# Fitting a nanobody to ribosomal protein uS12m

The target is uS12m, a mitochondrial small ribosomal subunit protein from a decapod crustacean: MHRTGPIKKKRKNKNPLGDKPFARGVVLKTLIKKPKKPNSANRKCVLVRLSTGKEMVAYIPGEGHNLQEHNVVLVRPGRLRDVPGVKVKCVRGKYDLQHVIKKQH

The starting nanobody is: DVQLVESGGGLVQAGGSLRLSCAASGFTISNDVLYWGRQAPGKGREWVSGIDVGTGYIAYAKSVKGRFTISRDNAKNTLYLQMNNLKPEDTALYYCARISNHAYEDDYWGQGTQVTVSS

Here is the predicted structure of the unmutated complex.
């Protein structure tokens, strides 16, 4: 008998970086992404190429950045629920993405 | 040259604890990104815990969060994994890895240490 109902797929590991908790990536370009909700602030992102050749859009947490094409970042799993297609975030203070600069008193 | 040598594996009963060590040589871990992965028989590799030593950021896989603790000793150039409340499904070859410093190179892995958890 052929299949007559839906086939329920088993849940697989949905780590966007596969078998790695972090991945190094090279910035291909900077991006600004609009979240789903109107009047929400835009999210600064970068398109990165990982060591595997895979390209991903990574969110840049916090305020400000000076990333440019060819800069290097570290990315980690971190979905933005309100921005489709953003499943990873950059790690501040690593490679070319500096810590957020806070004013001194 | 770069070397990562894991130790501390063994046979342990369910609910028990083990502490794994990963001795690094050929580089200094103080600014590197390192992680523990594991591979169970007949399954693919999966990461368990990672640390960016320079920033102090630590990640855990959901299946081990609250039970495993990653740490390091920069003076000994060594990465650790404290594993508590072990379960039979934690049985695997555990390896440590270093994220490559070059964008298009694979990570470097150690040979691994076997952890077997009996019920």
């Amino acid at each position: 008998m052929h299949r007559t109902g839906p086939i329920k797929k088993k849940r697989k590991n949905k780590n966007p970086l596969g078998d790695k908790p972090f991945a190094r990536g090279v910035v291909l370009k900077t991006l600004i992404k609009k979240p789903k909700k109107p009047n929400s602030a835009n999210r600064k992102c970068v398109l990165v190429r990982l060591s595997t050749g895979k390209e991903m859009v990574a969110y840049i947490p916090g305020e400000g950045h000076n990333l440019q094409e060819h800069n290097v970042v570290l990315v980690r799993p971190g979905r933005l629920r309100d921005v489709p297609g953003v499943k990873v975030k950059c790690v501040r203070g690593k490679y070319d993405l500096q810590h957020v600069i806070k004013k001194q008193h | 040259d770069v070397q990562l040598v894991e130790s501390g594996g063994g046979l342990v009963q369910a609910g028990g604890s083990l502490r794994l060590s990963c001795a690094a040589s050929g580089f200094t871990i103080s600014n590197d990104v390192l992680y523990w992965g594991r591979q169970a028989p007949g399954k693919g590799r999966e990461w368990v815990s990672g640390i960016d030593v320079g920033t102090g950021y630590i990640a855990y896989a959901k299946s081990v969060k609250g039970r495993f603790t990653i740490s390091r000793d920069n003076a000994k150039n060594t990465l650790y994994l404290q594993m508590n409340n072990l379960k039979p499904e934690d049985t695997a070859l555990y390896y440590c890895a270093r994220i490559s410093n070059h964008a298009y190179e694979d990570d470097y892995w150690g040979q691994g240490t076997q952890v077997t958890v009996s019920s």

The site on the target mixes exposed nonpolar and aromatic side chains (Pro21, Phe22, Val72, Leu74, Tyr95) with positive charges (Lys20, Arg24, Arg76, Lys94). Numbering runs sequentially along each chain, with no antibody scheme.

At the start, the nanobody's Val33, Tyr57 and Ile99, one from each of its three binding loops (CDRs), gather around target Phe22. Its framework Trp47 lies against target residues 19 to 21, and its Asp52 forms a salt bridge with target Lys94.

Every structure and effect here comes from computational prediction, not measurement. Each design is made from, and compared with, the best so far, called the template.

## 1. N101D

N101D, in CDR3, is predicted to leave binding about the same. Asn101 only grazes target Tyr95, while the aspartate makes a backbone hydrogen bond to target Arg24. Its new charge finds no salt bridge in this pose, which may be why little changes. The starting sequence remains the template.

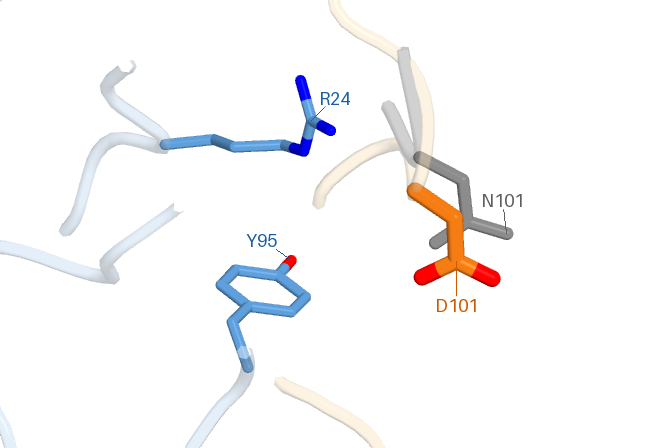
N101D beside target Arg24 and Tyr95, with the old side chain in gray, the new one in orange and target residues in blue. These views use one predicted model apiece and draw its polar contacts as dashes; some don't hold up in repeat predictions, and the text doesn't count them.

## 2. G50D/I51V

The CDR2 pair G50D/I51V is predicted to weaken binding and is dropped. Both original residues lightly touch target Phe22, and Gly50 also brushes target Pro21. The variant cannot be placed reliably. An aspartate may be too crowded or too polar beside those rings, though the valine could contribute.

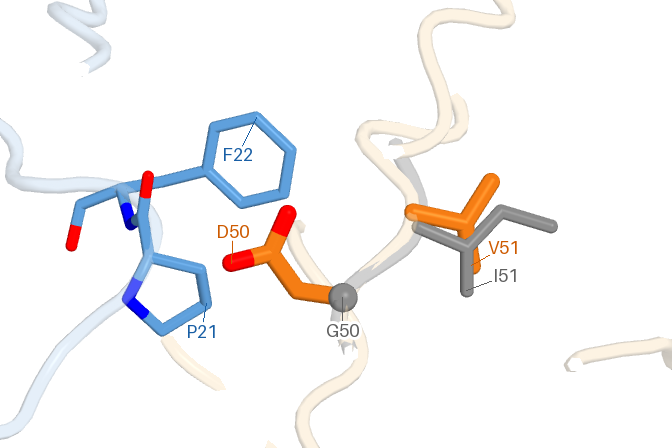
G50D/I51V laid onto the template's pose, near target Pro21 and Phe22.

## 3. Y57R

Y57R, also in CDR2, is expected to make little difference and is not kept. Tyr57 rests against target Phe22 and Arg76 and hydrogen-bonds to the latter. Arginine still leans on both and reaches target Val91, but trades the hydrogen bond for a close approach between positive charges. Extra packing may offset the repulsion.

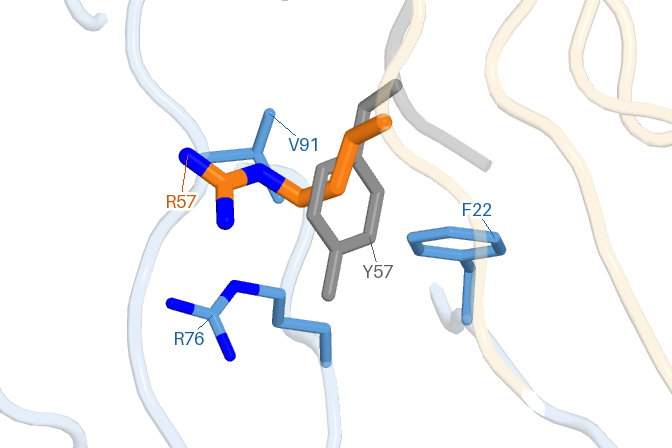
Y57R with target Phe22, Arg76 and Val91.

## 4. S100A/A103P

With S100A/A103P in CDR3, the nanobody is predicted to bind more tightly, and this becomes the template. Position 100 remains marginal, but Pro103 settles against target Val72 and Tyr95, where Ala103 only skimmed target Arg24 and Ser51.

The pose also shifts. Target Lys94 leaves binder Asn31 and Asp52 for a salt bridge with binder Asp32. The nanobody's Ile99 gains target Leu74, while its Tyr35 loses target Pro21. Proline plausibly offers a nonpolar surface and a stiffer loop, but neither substitution is tested alone.

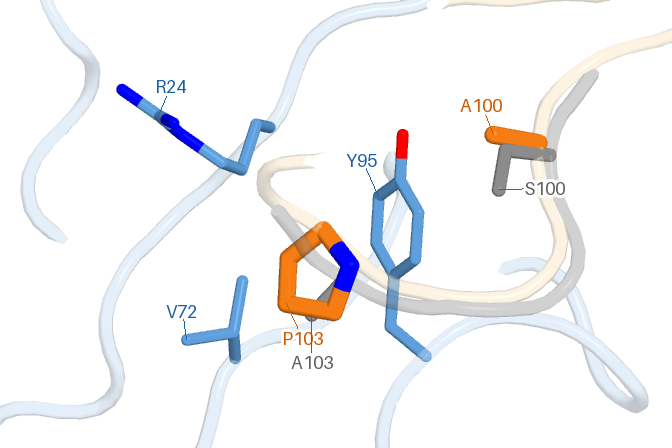
S100A/A103P with target Arg24, Val72 and Tyr95, the old binder laid onto the new pose.

## 5. D32I/P103Y

D32I/P103Y, spanning CDR1 and CDR3, is expected to hurt badly and is discarded. It removes the acid paired with target Lys94 and puts a much larger ring where proline meets target Val72 and Tyr95. No dependable pose emerges, so lost charge and poor fit both remain possible causes.

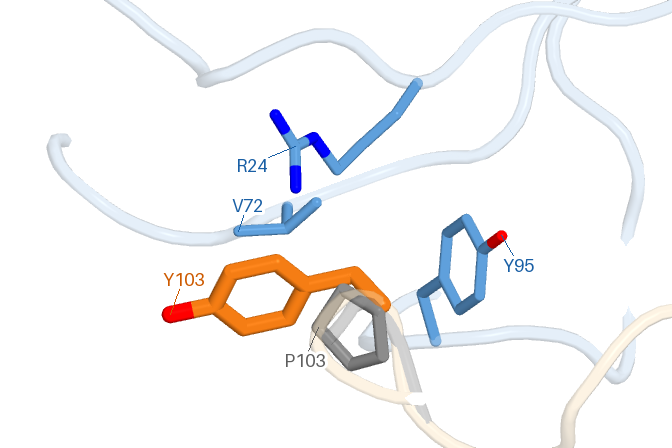
P103Y laid onto the template's pose, near target Arg24, Val72 and Tyr95.

## 6. D52E

D52E, in CDR2, is predicted to strengthen binding. Since the pose shifted, Asp52 has had only a faint contact with target Val91. Glutamate lies against target Phe22 and Val91 and forms a salt bridge with target Arg76. The charge is unchanged, so the gain likely comes from the reach of one extra methylene group. This is the new template.

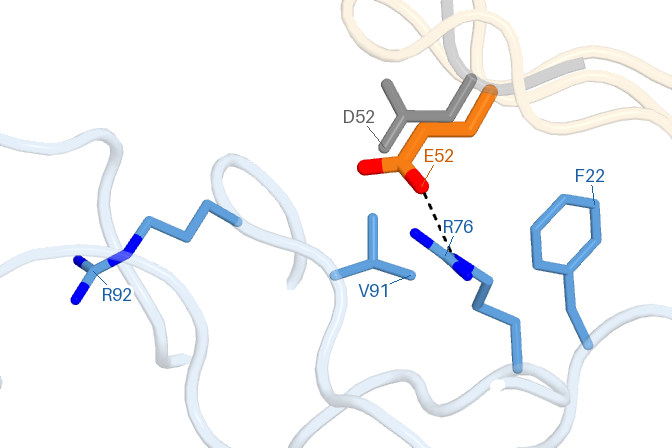
D52E among target Phe22, Arg76, Val91 and Arg92.

## 7. N101D/Y104R

Predicted binding holds steady with N101D/Y104R in CDR3, and the template stays. Binder position 101 turns its hydrogen bond with target Lys94 into a salt bridge and keeps its backbone link to target Tyr95. Meanwhile, Tyr104's packing against target Arg24 and Val72 disappears, as arginine finds no lasting partner. A gain and a loss may be cancelling.

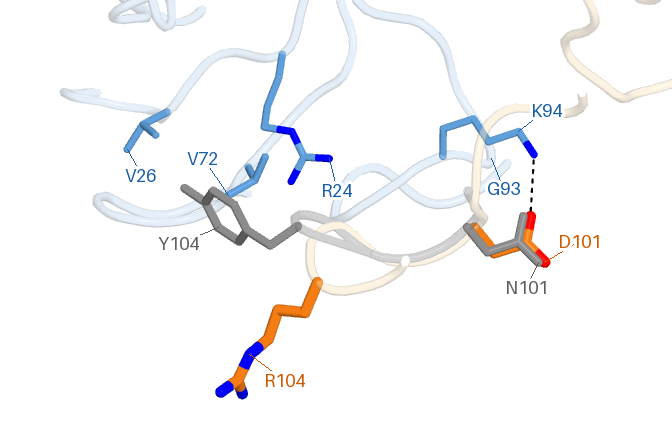
N101D/Y104R with target Arg24, Val26, Val72, Gly93 and Lys94.

## 8. E52D/P103A

E52D/P103A restores two starting residues and is predicted to bind more weakly. The shorter acid loses the salt bridge to target Arg76, consistent with design 6. Ala103 still meets target Val72 and Tyr95 and adds a backbone hydrogen bond to target Arg24, but binder Tyr104 slips off Val72. The alanine's share of the loss is unclear. The template keeps Glu52 and Pro103.

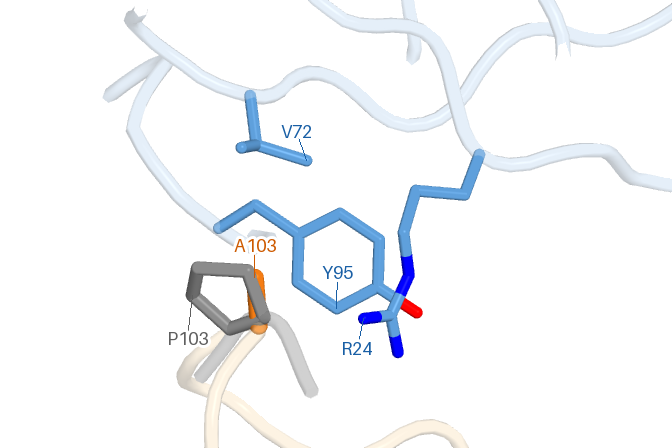
P103A beside target Arg24, Val72 and Tyr95.

## 9. L34V/T55Y

L34V/T55Y, in CDR1 and CDR2, is expected to hurt and is set aside. Valine gives up Leu34's slight contact with target Phe22. Thr55 hardly reaches target Arg76, whereas tyrosine extends to target Pro61. Elsewhere, binder Ala59 loses target Pro21 and binder Tyr104 loses target Val72, so the new contact may not repay the disturbance.

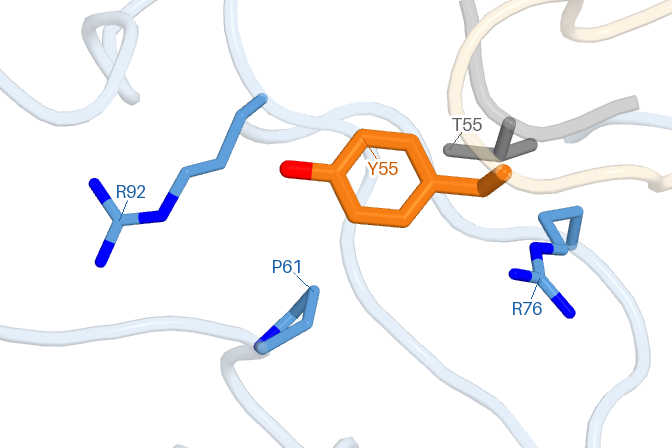
T55Y with target Pro61, Arg76 and Arg92.

## 10. N101Q/H102Y

The CDR3 substitutions N101Q/H102Y leave predicted binding essentially unchanged and are not adopted. Gln101 hydrogen-bonds to the backbone of target Gly93 instead of to target Lys94, and the backbone pairing with target Tyr95 survives. This looks like an even exchange. Binder position 102 only brushes Tyr95 with either ring.

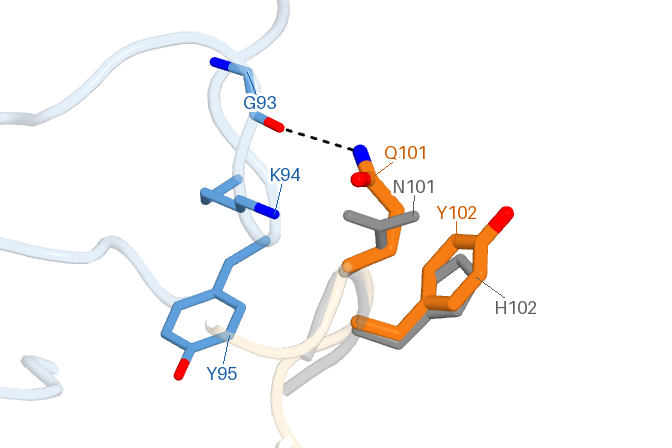
N101Q/H102Y near target Gly93, Lys94 and Tyr95.

## 11. L34I/Y57T

L34I/Y57T is predicted to weaken binding sharply, so the template stands. Ile34 has no stable contact, and the small Thr57 keeps target Phe22 and Arg76 but loses target Pro77. The pose shifts, restoring some starting contacts while breaking the salt bridges from binder Asp32 to target Lys94 and from binder Glu52 to target Arg76. Those losses probably matter, though either substitution could trigger them.

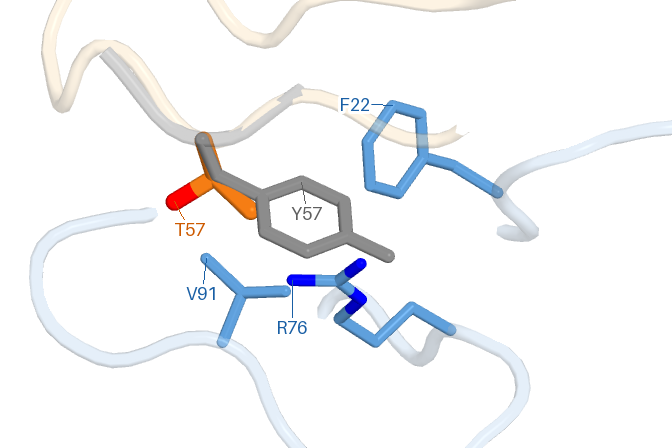
Y57T with target Phe22, Arg76 and Val91, the old binder laid onto the new pose.

## 12. D32F

With D32F alone, the nanobody is predicted to bind far more weakly. Phenylalanine cannot replace the salt bridge to target Lys94, and the complex has no convincing arrangement. This isolates binder position 32 as sensitive, probably because its charge helps anchor the pose, although added bulk may also interfere. Asp32 stays.

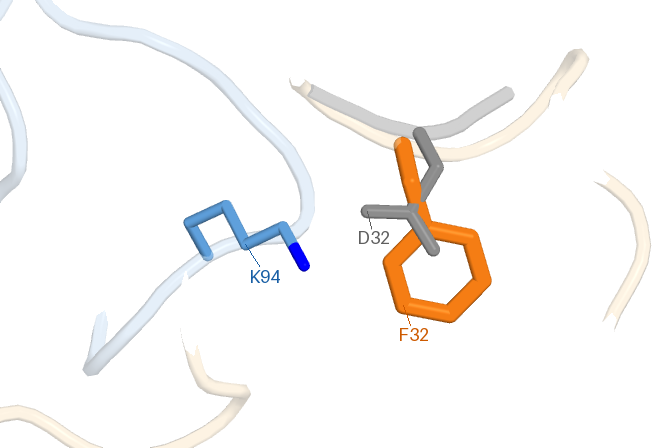
D32F laid onto the template's pose, beside target Lys94.

## 13. D32Q/N101L

D32Q/N101L is expected to hurt severely and is not kept. Gln32 reduces the salt bridge with target Lys94 to a hydrogen bond. Leu101 loses the bonds to target Lys94 and Tyr95, and binder Ile99 also lets go of the lysine. A new hydrogen bond from binder Tyr57 to target Pro77's backbone apparently cannot compensate for this unravelled network.

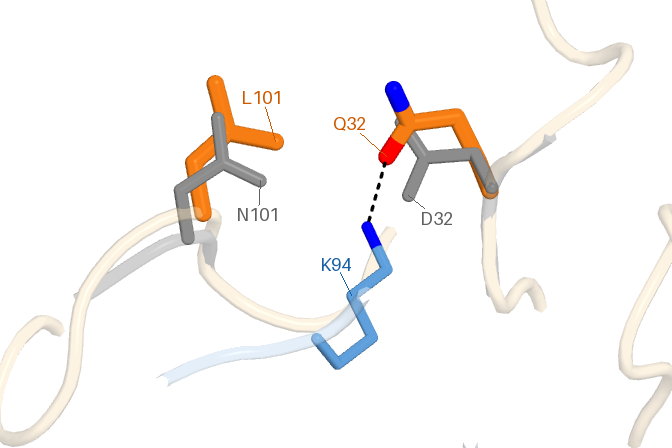
D32Q/N101L around target Lys94, the old binder laid onto the new pose.

## 14. I99P

I99P, in CDR3, is predicted to weaken binding. Proline preserves the packing against target Leu74 and Lys94 and the backbone hydrogen bond to that lysine, but no longer meets target Tyr95. Isoleucine's longer, branched side chain probably covers this patch better, and proline may also strain the loop. The template retains Ile99.

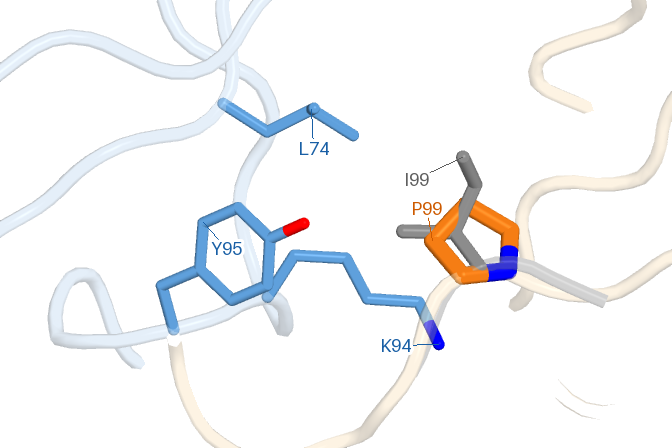
I99P with target Leu74, Lys94 and Tyr95.

## 15. E52K/Y104W

The E52K/Y104W design is predicted to bind much more weakly and is dropped. Lys52 still touches target Val91 but loses target Phe22 and the salt bridge to target Arg76. Trp104 fails to hold the tyrosine's place against target Arg24 and Val72. Reversing a charge near arginine is a likely cost, but the two effects cannot be separated.

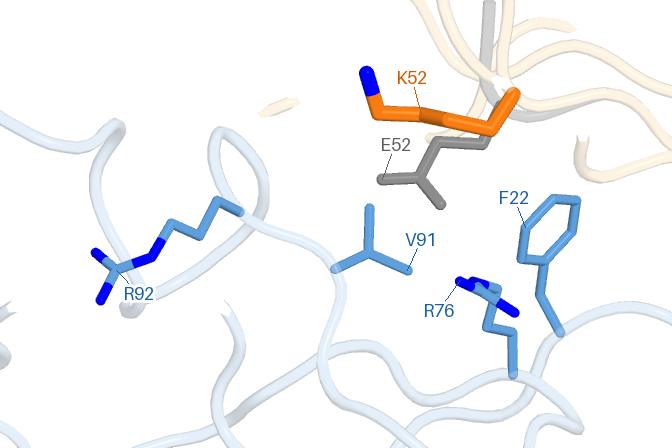
E52K among target Phe22, Arg76, Val91 and Arg92.

## 16. L34P

L34P is expected to hurt, so Leu34 stays. Only a glancing contact with target Phe22 disappears, and binder Ile99 even gains packing on that ring, so the contacts do not explain the result. This position usually faces a nanobody's core, where proline might disturb the support for CDR1.

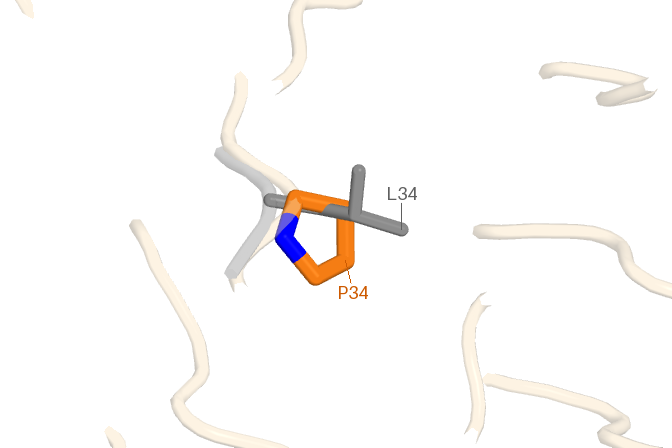
L34P, with no target residue close enough to draw.

## 17. Y57F/N101D

Y57F/N101D is predicted to strengthen binding and becomes the template. Phe57 covers target Phe22, Arg76 and Pro77 just as tyrosine does, without the hydroxyl. Asp101 converts a hydrogen bond with target Lys94 into a salt bridge and keeps the backbone pairing with target Tyr95.

The added charge pair is a tempting explanation, but designs 1 and 7 also carry N101D without a net gain. It may need both this pose and binder Tyr104, or Phe57 may supply the benefit.

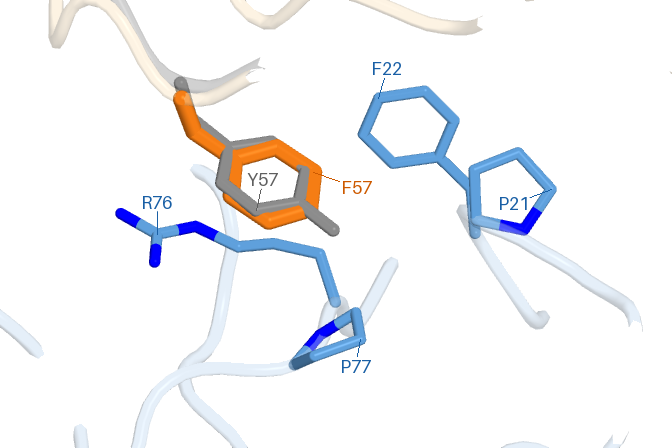
Y57F beside target Pro21, Phe22, Arg76 and Pro77.

## 18. F57Y/A100P

With F57Y/A100P, the nanobody is predicted to bind more weakly, and the template is unchanged. Tyr57 adds packing and a hydrogen bond at target Pro21, while binder position 100 remains peripheral. Binder Glu52 and Ile99 gain target Phe22, but Ile99 loses its packing on target Lys94, and binder Tyr104 leaves target Arg24 and Val72. Proline may be reshaping CDR3, though the restored hydroxyl could also carry a cost.

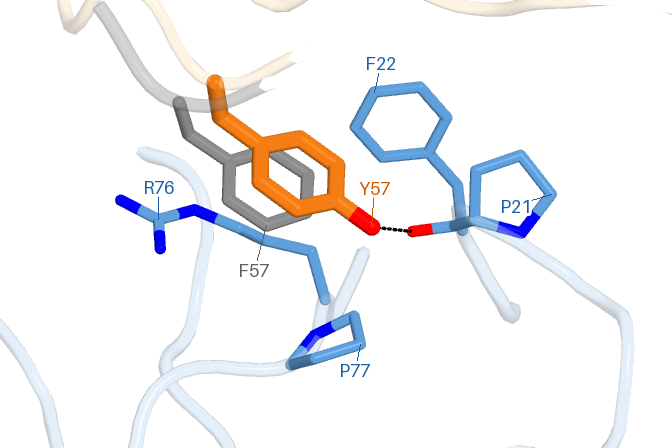
F57Y beside target Pro21, Phe22, Arg76 and Pro77.

## What this target wants from a binder

The best overall is design 17, carrying D52E/Y57F/S100A/N101D/A103P. It is predicted to bind far more tightly than the start, with moderate confidence in the modelled interface.

Its sequence is: DVQLVESGGGLVQAGGSLRLSCAASGFTISNDVLYWGRQAPGKGREWVSGIEVGTGFIAYAKSVKGRFTISRDNAKNTLYLQMNNLKPEDTALYYCARIADHPYEDDYWGQGTQVTVSS

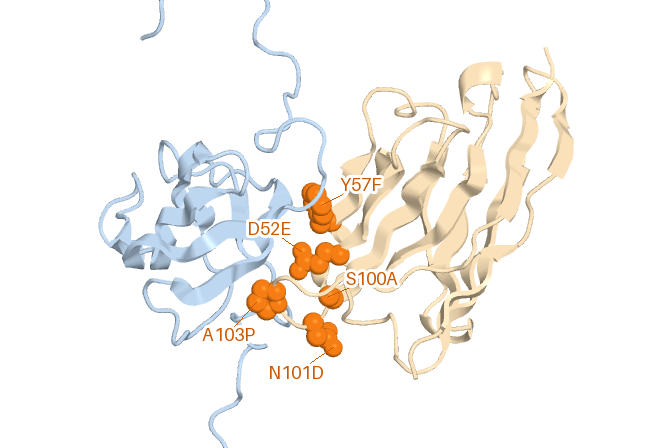
The final complex, with the target in pale blue, the binder in pale orange and side chains that differ from the start as orange spheres.

The predictions favor acids placed to reach the target's positive charges. Binder Asp32 and Asp101 pair with target Lys94, although position 101 also tolerates an amide. At binder position 52, glutamate reaches target Arg76 where aspartate falls short.

They also favor well-fitted nonpolar side chains. Binder Val33 and Ile99 cover target Leu74 and Lys94, Phe57 lies across target Phe22, Arg76 and Pro77, and Pro103 and Tyr104 share target Val72. Binder Trp47 and Ala59 rest on target Pro21, though they, like Val33, are never varied.

The changes to avoid are removing the acid at binder position 32, shortening or reversing the one at 52, and putting proline at 34 or 99. Paired substitutions also suggest caution with other replacements for Leu34, charge at 50, a small residue at 57, proline at 100 and extra bulk at 55, 103 or 104.